# Mutating a minibinder against the iron donor protein CyaY

The target is the iron donor protein CyaY from Acidiferrobacter sp.

Target sequence: MISNGDYERQAHAMLERIEQAIETHAPEIEFETEDEILTLEFPDDSRIIINKQRPLKQIWLAARAGGFHYDYDSAAQQWVRDGGHELLADLETFASRQLQKPVRLR

Starting binder sequence: SFIDELIKELEFYIKKAPERIRDAFEKAKDAVDDDDKAIKLFENVLEAIKDLPRRIKILSRILISDIKIRKRNQ

Here is the predicted structure of the unmutated complex.
């Protein structure tokens, strides 16, 4: 199991990576971070939330498509959910749907 | 729905709150399909959560905001 310190570092890094990717690749998506809760706001008033769920050492993502929990895979250095779905790939898919055009985050 | 997912996330944190707060949250959750009632009841929950982590307040404010947007878009 990932340590508390490793979890905090990796979750923080992922949230910062997402913010940077949006600023660089998808600036039409507005975002706000407060208390490590990242909220994406889309032109149609829909949202995506990415939040740290510390007690489970997970990242939680809520989108129109549903709610998802990701665990850190240290070997792959990725945040993954059931079925091997990687967080950034999922976020690209969900954000593309809500923006109604392709979103790249890497 | 996004509102349903936000309620589930809040439930995760609220389950360890004092009984008064848990009861207020369950009452608000039971009213989630009535926009005016849900807004009022979740605002009561938000006011009651004085000693809980700031993230619970933030998620509650987002939830209330989304219910208001849903009401506006009816």
């Amino acid at each position: 199991m990932i340590s508390n310190g490793d979890y905090e570092r990796q979750a923080h890094a992922m949230l910062e990576r997402i913010e940077q990717a949006i600023e660089t690749h998808a600036p039409e998506i507005e975002f706000e971070t407060e208390d490590e809760i990242l909220t994406l706001e889309f032109p149609d008033d829909s949202r995506i939330i990415i939040n740290k769920q510390r007690p489970l050492k997970q990242i939680w993502l809520a989108a129109r498509a549903g709610g998802f929990h990701y665990d850190y895979d240290s070997a792959a250095q990725q945040w993954v959910r059931d079925g091997g779905h990687e967080l950034l790939a999922d976020l690209e898919t969900f954000a593309s749907r809500q923006l109604q055009k392709p979103v790249r985050l890497r | 729905s996004f509102i349903d997912e936000l309620i589930k996330e809040l439930e995760f944190y609220i389950k360890k709150a004092p009984e008064r707060i848990r009861d207020a949250f369950e009452k608000a959750k039971d009213a989630v399909d009535d926009d005016d009632k849900a807004i009022k009841l979740f605002e009561n929950v938000l006011e009651a959560i004085k000693d809980l982590p700031r993230r619970i307040k933030i998620l509650s404010r987002i939830l209330i905001s989304d219910i208001k947007i849903r009401k506006r878009n009816q």

All structures here are computed models of the complex, and every outcome is a prediction drawn from them rather than a measurement.

Trial 1. The mutation p.Phe12Val, in binder helix 1, is predicted to weaken binding. Phenylalanine rests against the target's Gln53, Pro55 and Leu56, whereas the valine variant cannot be placed reliably. Valine is probably too short to cover that patch, and the starting design remains the current lead.

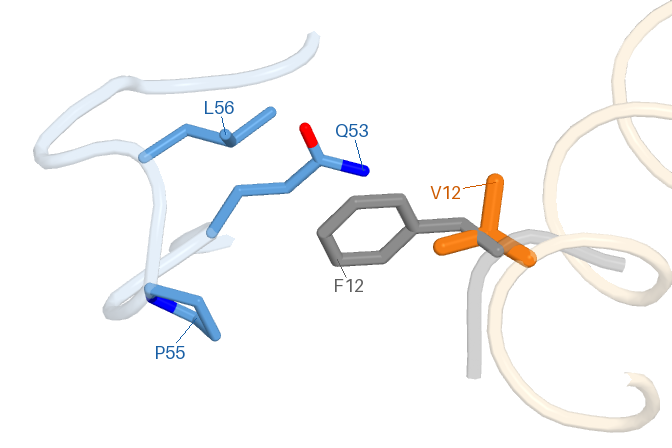
Close-up of p.Phe12Val, with the old side chain gray, the new one orange, and target residues Gln53, Pro55 and Leu56 blue. Only one of the repeated predictions is pictured each time, with dashes for its possible hydrogen bonds; the text follows the consensus of the predictions, so the two can differ.

Trial 2. In helix 4, p.Arg54Lys comes out far ahead in the prediction and becomes the current lead. The binder's arginine forms a salt bridge with target Glu34 and touches Asp35. Lysine keeps the positive charge and lies against both acidic residues without that bridge, so the contacts do not explain the gain.

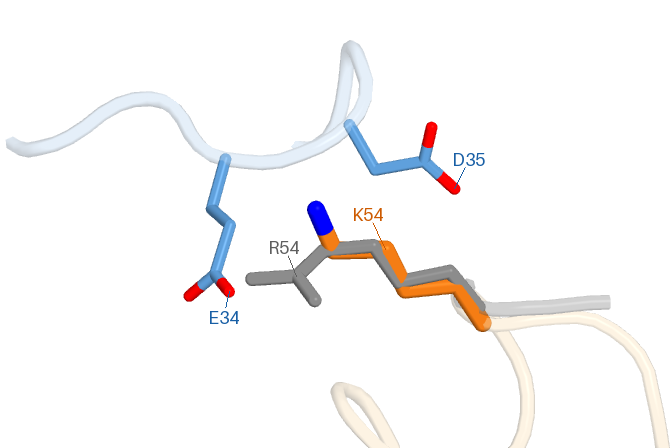
The p.Arg54Lys mutation beside target Glu34 and Asp35.

Trial 3. With p.Asp66Glu, further along helix 4, the modelled interaction gets much weaker. Either acid forms a salt bridge with target Arg47. Binder Tyr13 and Ile62 gain contacts, but binder Ile69 loses its contact with target Asp45. The longer acid may disturb the local fit, and aspartate stays.

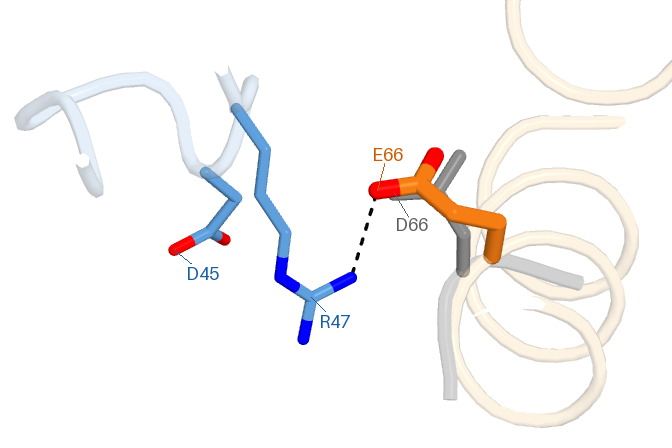
The p.Asp66Glu mutation with target Asp45 and Arg47.

Trial 4. The helix 1 mutation p.Glu5His is predicted to be very harmful and is dropped. Like glutamate, histidine lies over target Gly66 and Gly67. It adds a hydrogen bond to the Gly67 backbone, and binder Glu9 gains one to target His69. These gains do not account for the result, though a bulky ring may sit poorly so close to the target's main chain.

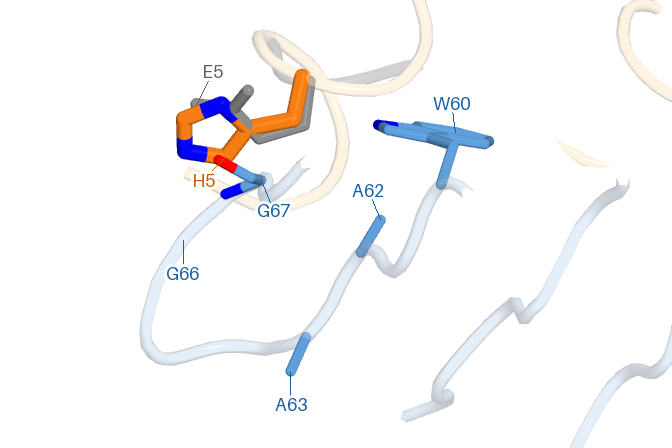
The p.Glu5His mutation near target Ala62, Gly66 and Gly67.

Trial 5. In helix 4, p.Arg55Gln is predicted to strengthen binding and joins Lys54 in the current lead. Glutamine gives up arginine's hydrogen bonds with target Asp35, but still touches Ile37 and bonds to Asn51 and the Lys52 backbone. It also removes a positive charge close to the target's own Arg54, which plausibly relieves repulsion. Meanwhile, binder Glu9 gains a hydrogen bond to target His69, and binder Tyr13 engages target Gln53 and Pro55.

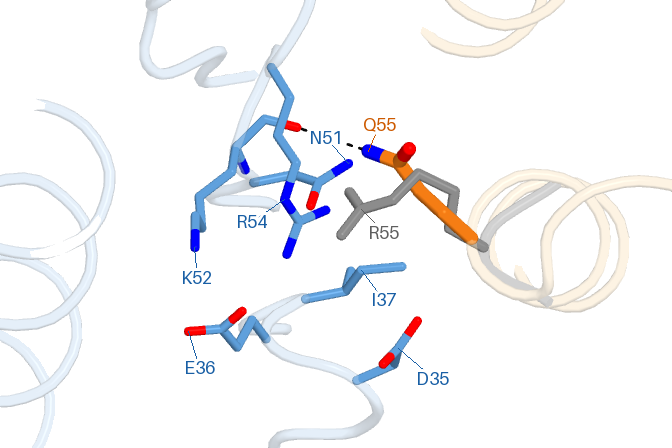
The p.Arg55Gln mutation among target Asp35, Ile37, Asn51, Lys52 and Arg54.

Trial 6. Toward the end of helix 4, p.Ile69Lys comes out far behind in the prediction. Isoleucine leans on target Asp45. Lysine could in principle pair with that acid, but the model finds no dependable arrangement for it, leaving the cause uncertain. Ile69 is retained.

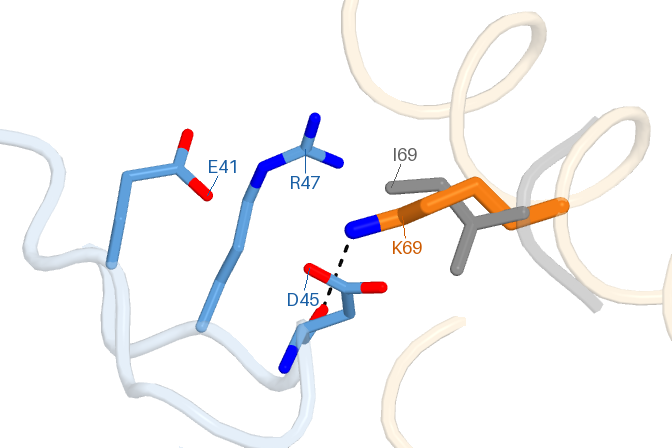
The p.Ile69Lys mutation with target Glu41, Asp45 and Arg47.

Trial 7. Back in helix 1, p.Glu5Asn is predicted to weaken binding and is set aside. Asparagine still touches target Gly66 and Gly67 but lacks the hydrogen bond that glutamate makes to the Gly67 backbone in the current lead. Asparagine is also a poor helix former, which may matter more than that bond.

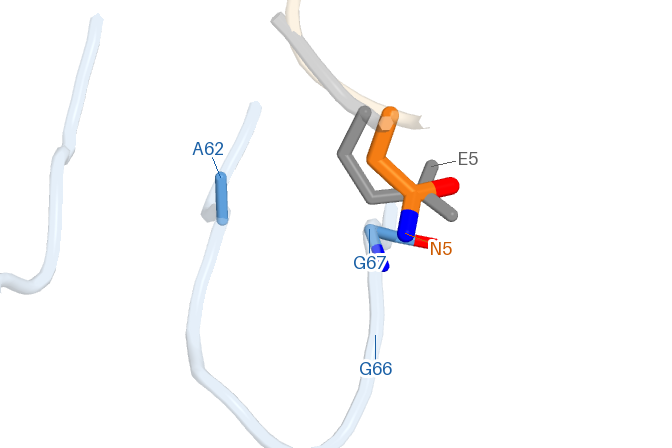
The p.Glu5Asn mutation next to target Ala62, Gly66 and Gly67.

Trial 8. When p.Phe12Val is repeated with Lys54 and Gln55 in place, the modelled interaction gets much weaker. Valine makes no consistent contact where the ring covers target Gln53, Pro55 and Leu56. Binder Leu6, Glu9 and Tyr13 also lose contacts with target Trp60, His69 and Pro55, respectively. This suggests that Phe12, which stays, helps seat the whole of helix 1.

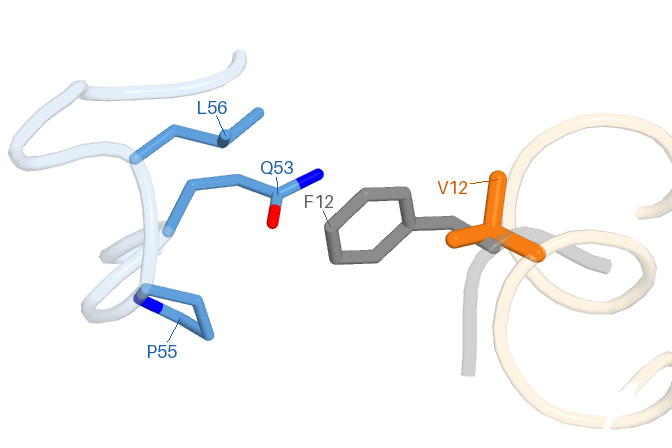
The p.Phe12Val mutation facing target Gln53, Pro55 and Leu56.

Trial 9. In the middle of helix 1, p.Glu9Met is predicted to be very harmful. Glutamate lies against target Trp60 while hydrogen bonding to Gln53 and His69. Methionine keeps Trp60 and reaches Ile49 and Ala62, but loses those bonds, and binder Leu6 and Tyr13 shed contacts too. Extra nonpolar contact apparently cannot replace the polar links, so the current lead stands.

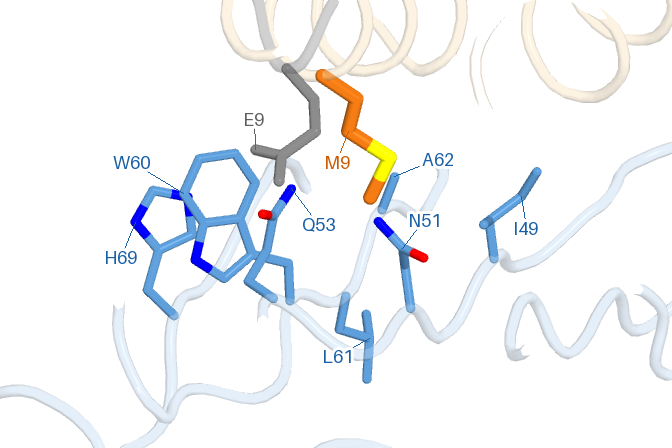
The p.Glu9Met mutation among target Ile49, Gln53, Trp60, Ala62 and His69.

Trial 10. At the same position, p.Glu9Leu falls far behind in the prediction. Leucine touches target Asn51 and Trp60 but cannot hydrogen bond to Gln53 or His69, and binder Gln55 loses its bond to the target's Lys52 backbone. Both nonpolar replacements point to a need for glutamate's polar tip, and Glu9 is kept.

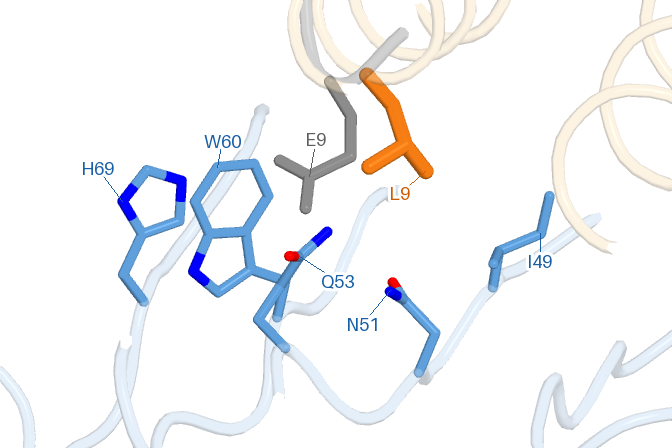
The p.Glu9Leu mutation with target Asn51, Gln53, Trp60 and His69.

Trial 11. The helix 4 mutation p.Leu59Ala is predicted to weaken binding greatly and is discarded. Leucine nestles against target Ile37 and Trp60, while the alanine variant has no trustworthy placement. A lone methyl group probably leaves this hydrophobic surface uncovered.

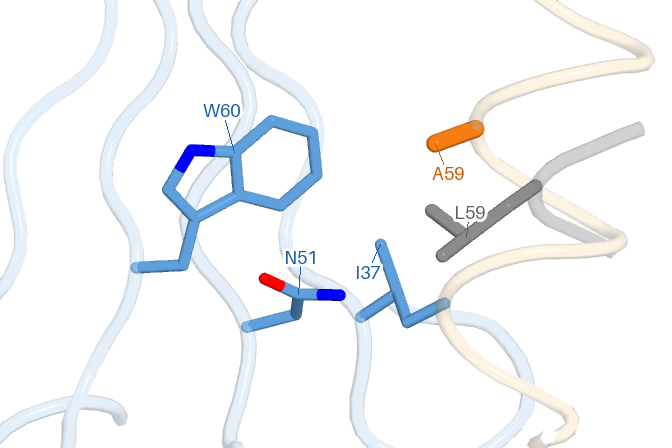
The p.Leu59Ala mutation near target Ile37, Asn51 and Trp60.

Trial 12. With p.Gln55Lys, in helix 4, the modelled interaction gets much weaker. Lysine keeps glutamine's contacts and restores hydrogen bonding with target Asp35, but binder Glu9, Tyr13 and Leu59 lose their contacts with target His69, Pro55 and Trp60, respectively. Positive charge near target Arg54 is a likely liability, since both arginine and lysine trail glutamine here. Gln55 stays.

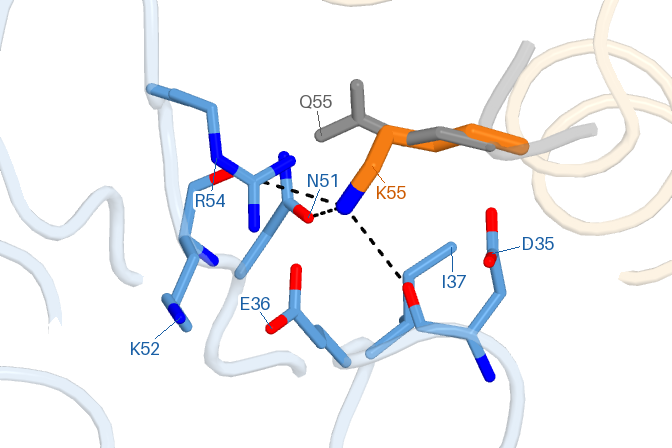
The p.Gln55Lys mutation among target Asp35, Ile37, Asn51, Lys52 and Arg54.

Trial 13. One turn along the helix, p.Leu59Thr comes out behind in the prediction. Threonine only grazes target Ile37 and Asn51 and misses leucine's contact with Trp60, while binder Tyr13 loses its hydrogen bond to target Gln53. As with alanine, the side chain seems to lack enough nonpolar bulk, and leucine remains.

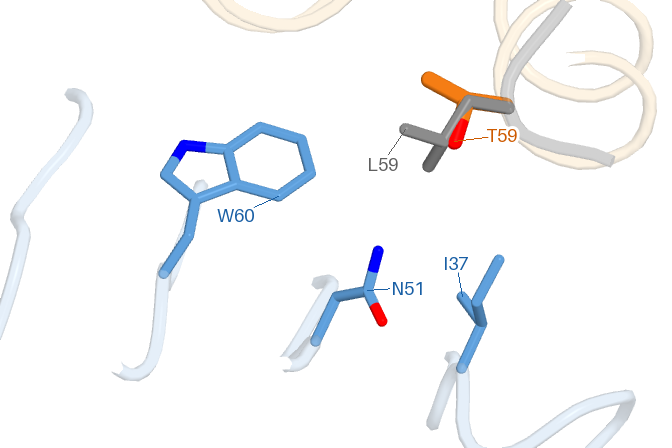
The p.Leu59Thr mutation beside target Ile37, Asn51 and Trp60.

Trial 14. In helix 1, p.Glu5Ala is predicted to strengthen binding greatly and is carried into the current lead. Alanine gives up glutamate's contact with target Gly67 and sits against Ala62 and Gly66, while binder Phe2 gains a main-chain hydrogen bond with the backbone of target Ala63. A small, helix-favoring residue may let the helix settle closer than glutamate, histidine or asparagine allows.

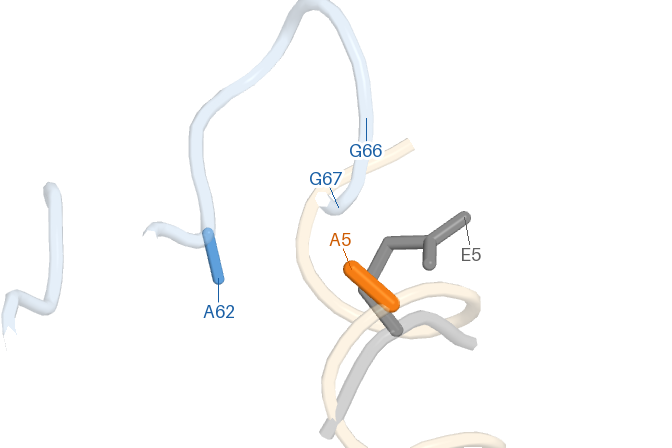
The p.Glu5Ala mutation with target Ala62, Gly66 and Gly67.

Trial 15. At the start of helix 1, p.Phe2Ser is predicted to be very harmful. Phenylalanine spans target Arg47, Ile48, Ile49, Ala62 and Ala63. Serine reaches only the alanines and loses the main-chain bond to Ala63, and binder Ala5 parts from target Gly66. The ring appears to anchor this end of the helix, and it is kept.

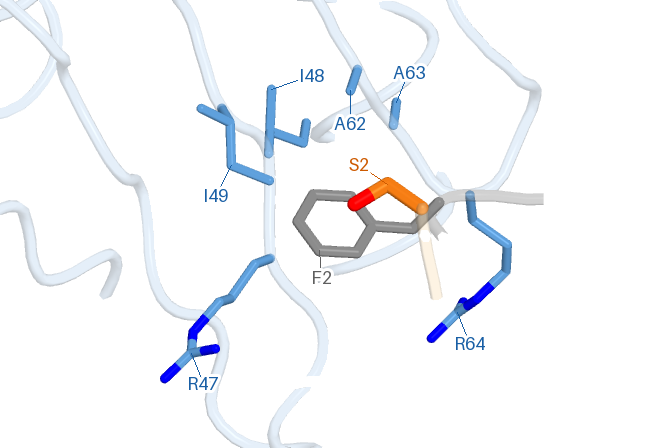
The p.Phe2Ser mutation among target Arg47, Ile48, Ile49, Ala62 and Ala63.

Trial 16. In helix 4, p.Asp66Gln is predicted to be harmless, coming out about level, so the current lead is unchanged. Glutamine trades the salt bridge with target Arg47 for hydrogen bonds to Arg47 and the Asp45 backbone. Negative charge therefore seems dispensable here, and length alone cannot explain the setback with the similarly sized glutamate.

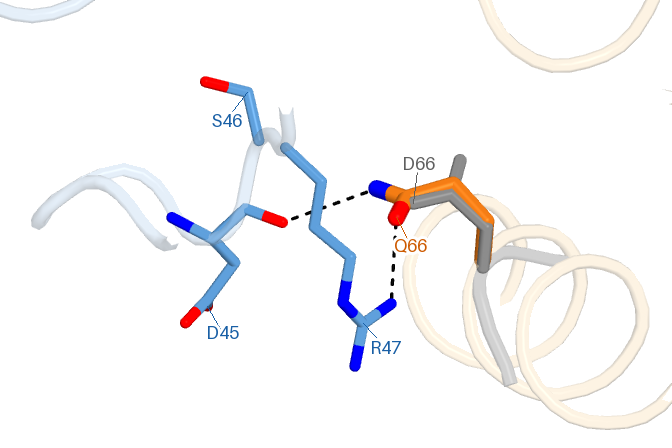
The p.Asp66Gln mutation next to target Asp45, Ser46 and Arg47.

Trial 17. At the binder's N-terminus, just before helix 1, p.Ser1Trp comes out far behind in the prediction and is dropped. Serine merely brushes target Ala63, Arg64 and Gly66, and the tryptophan variant yields no reliable bound arrangement. Crowding by the large ring is possible, but the contacts do not establish it.

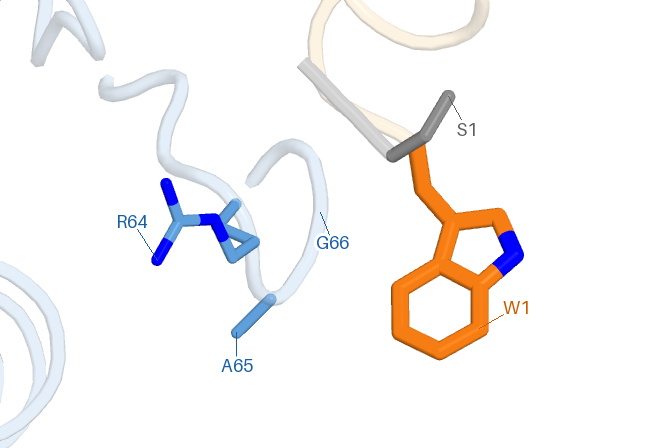
The p.Ser1Trp mutation near target Arg64, Ala65 and Gly66.

The best design overall combines p.Glu5Ala, p.Arg54Lys and p.Arg55Gln. It comes out far ahead of the starting binder in the prediction, and its interface is modelled with confidence.

Final binder sequence: SFIDALIKELEFYIKKAPERIRDAFEKAKDAVDDDDKAIKLFENVLEAIKDLPKQIKILSRILISDIKIRKRNQ

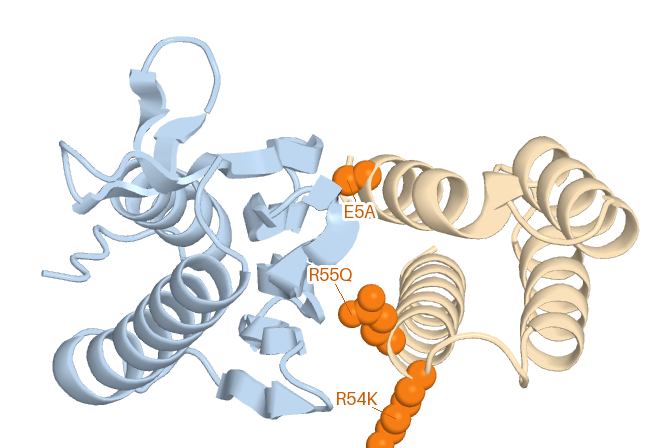
The whole final complex, with the target pale blue, the binder pale orange, and side chains that differ from the start as orange spheres.

For this target, the predictions favor an interface carried by binder helices 1 and 4. Helix 1 does best with aromatic rings at positions 2 and 12, covering the target patches around Ile49 and Pro55. Between them, position 5 suits a small alanine against target Ala62 and Gly66, and position 9 suits a glutamate that hydrogen bonds to target Gln53 and His69.

On helix 4, the predictions favor lysine at 54 beside target Glu34 and Asp35, neutral glutamine at 55, leucine at 59 against target Ile37 and Trp60, and isoleucine at 69. Position 66 accepts aspartate or glutamine as a partner for target Arg47. Binder Leu6, Ile58 and Ile62 add nonpolar contact, and Tyr13, Arg61 and Ser65 add polar links, although alternatives to these are untested.

The predictions argue against shrinking the hydrophobic side chains at binder positions 2, 12 and 59, making position 9 nonpolar, or placing positive charge at 55 or 69. They also disfavor tryptophan at 1, histidine or asparagine at 5, and glutamate at 66.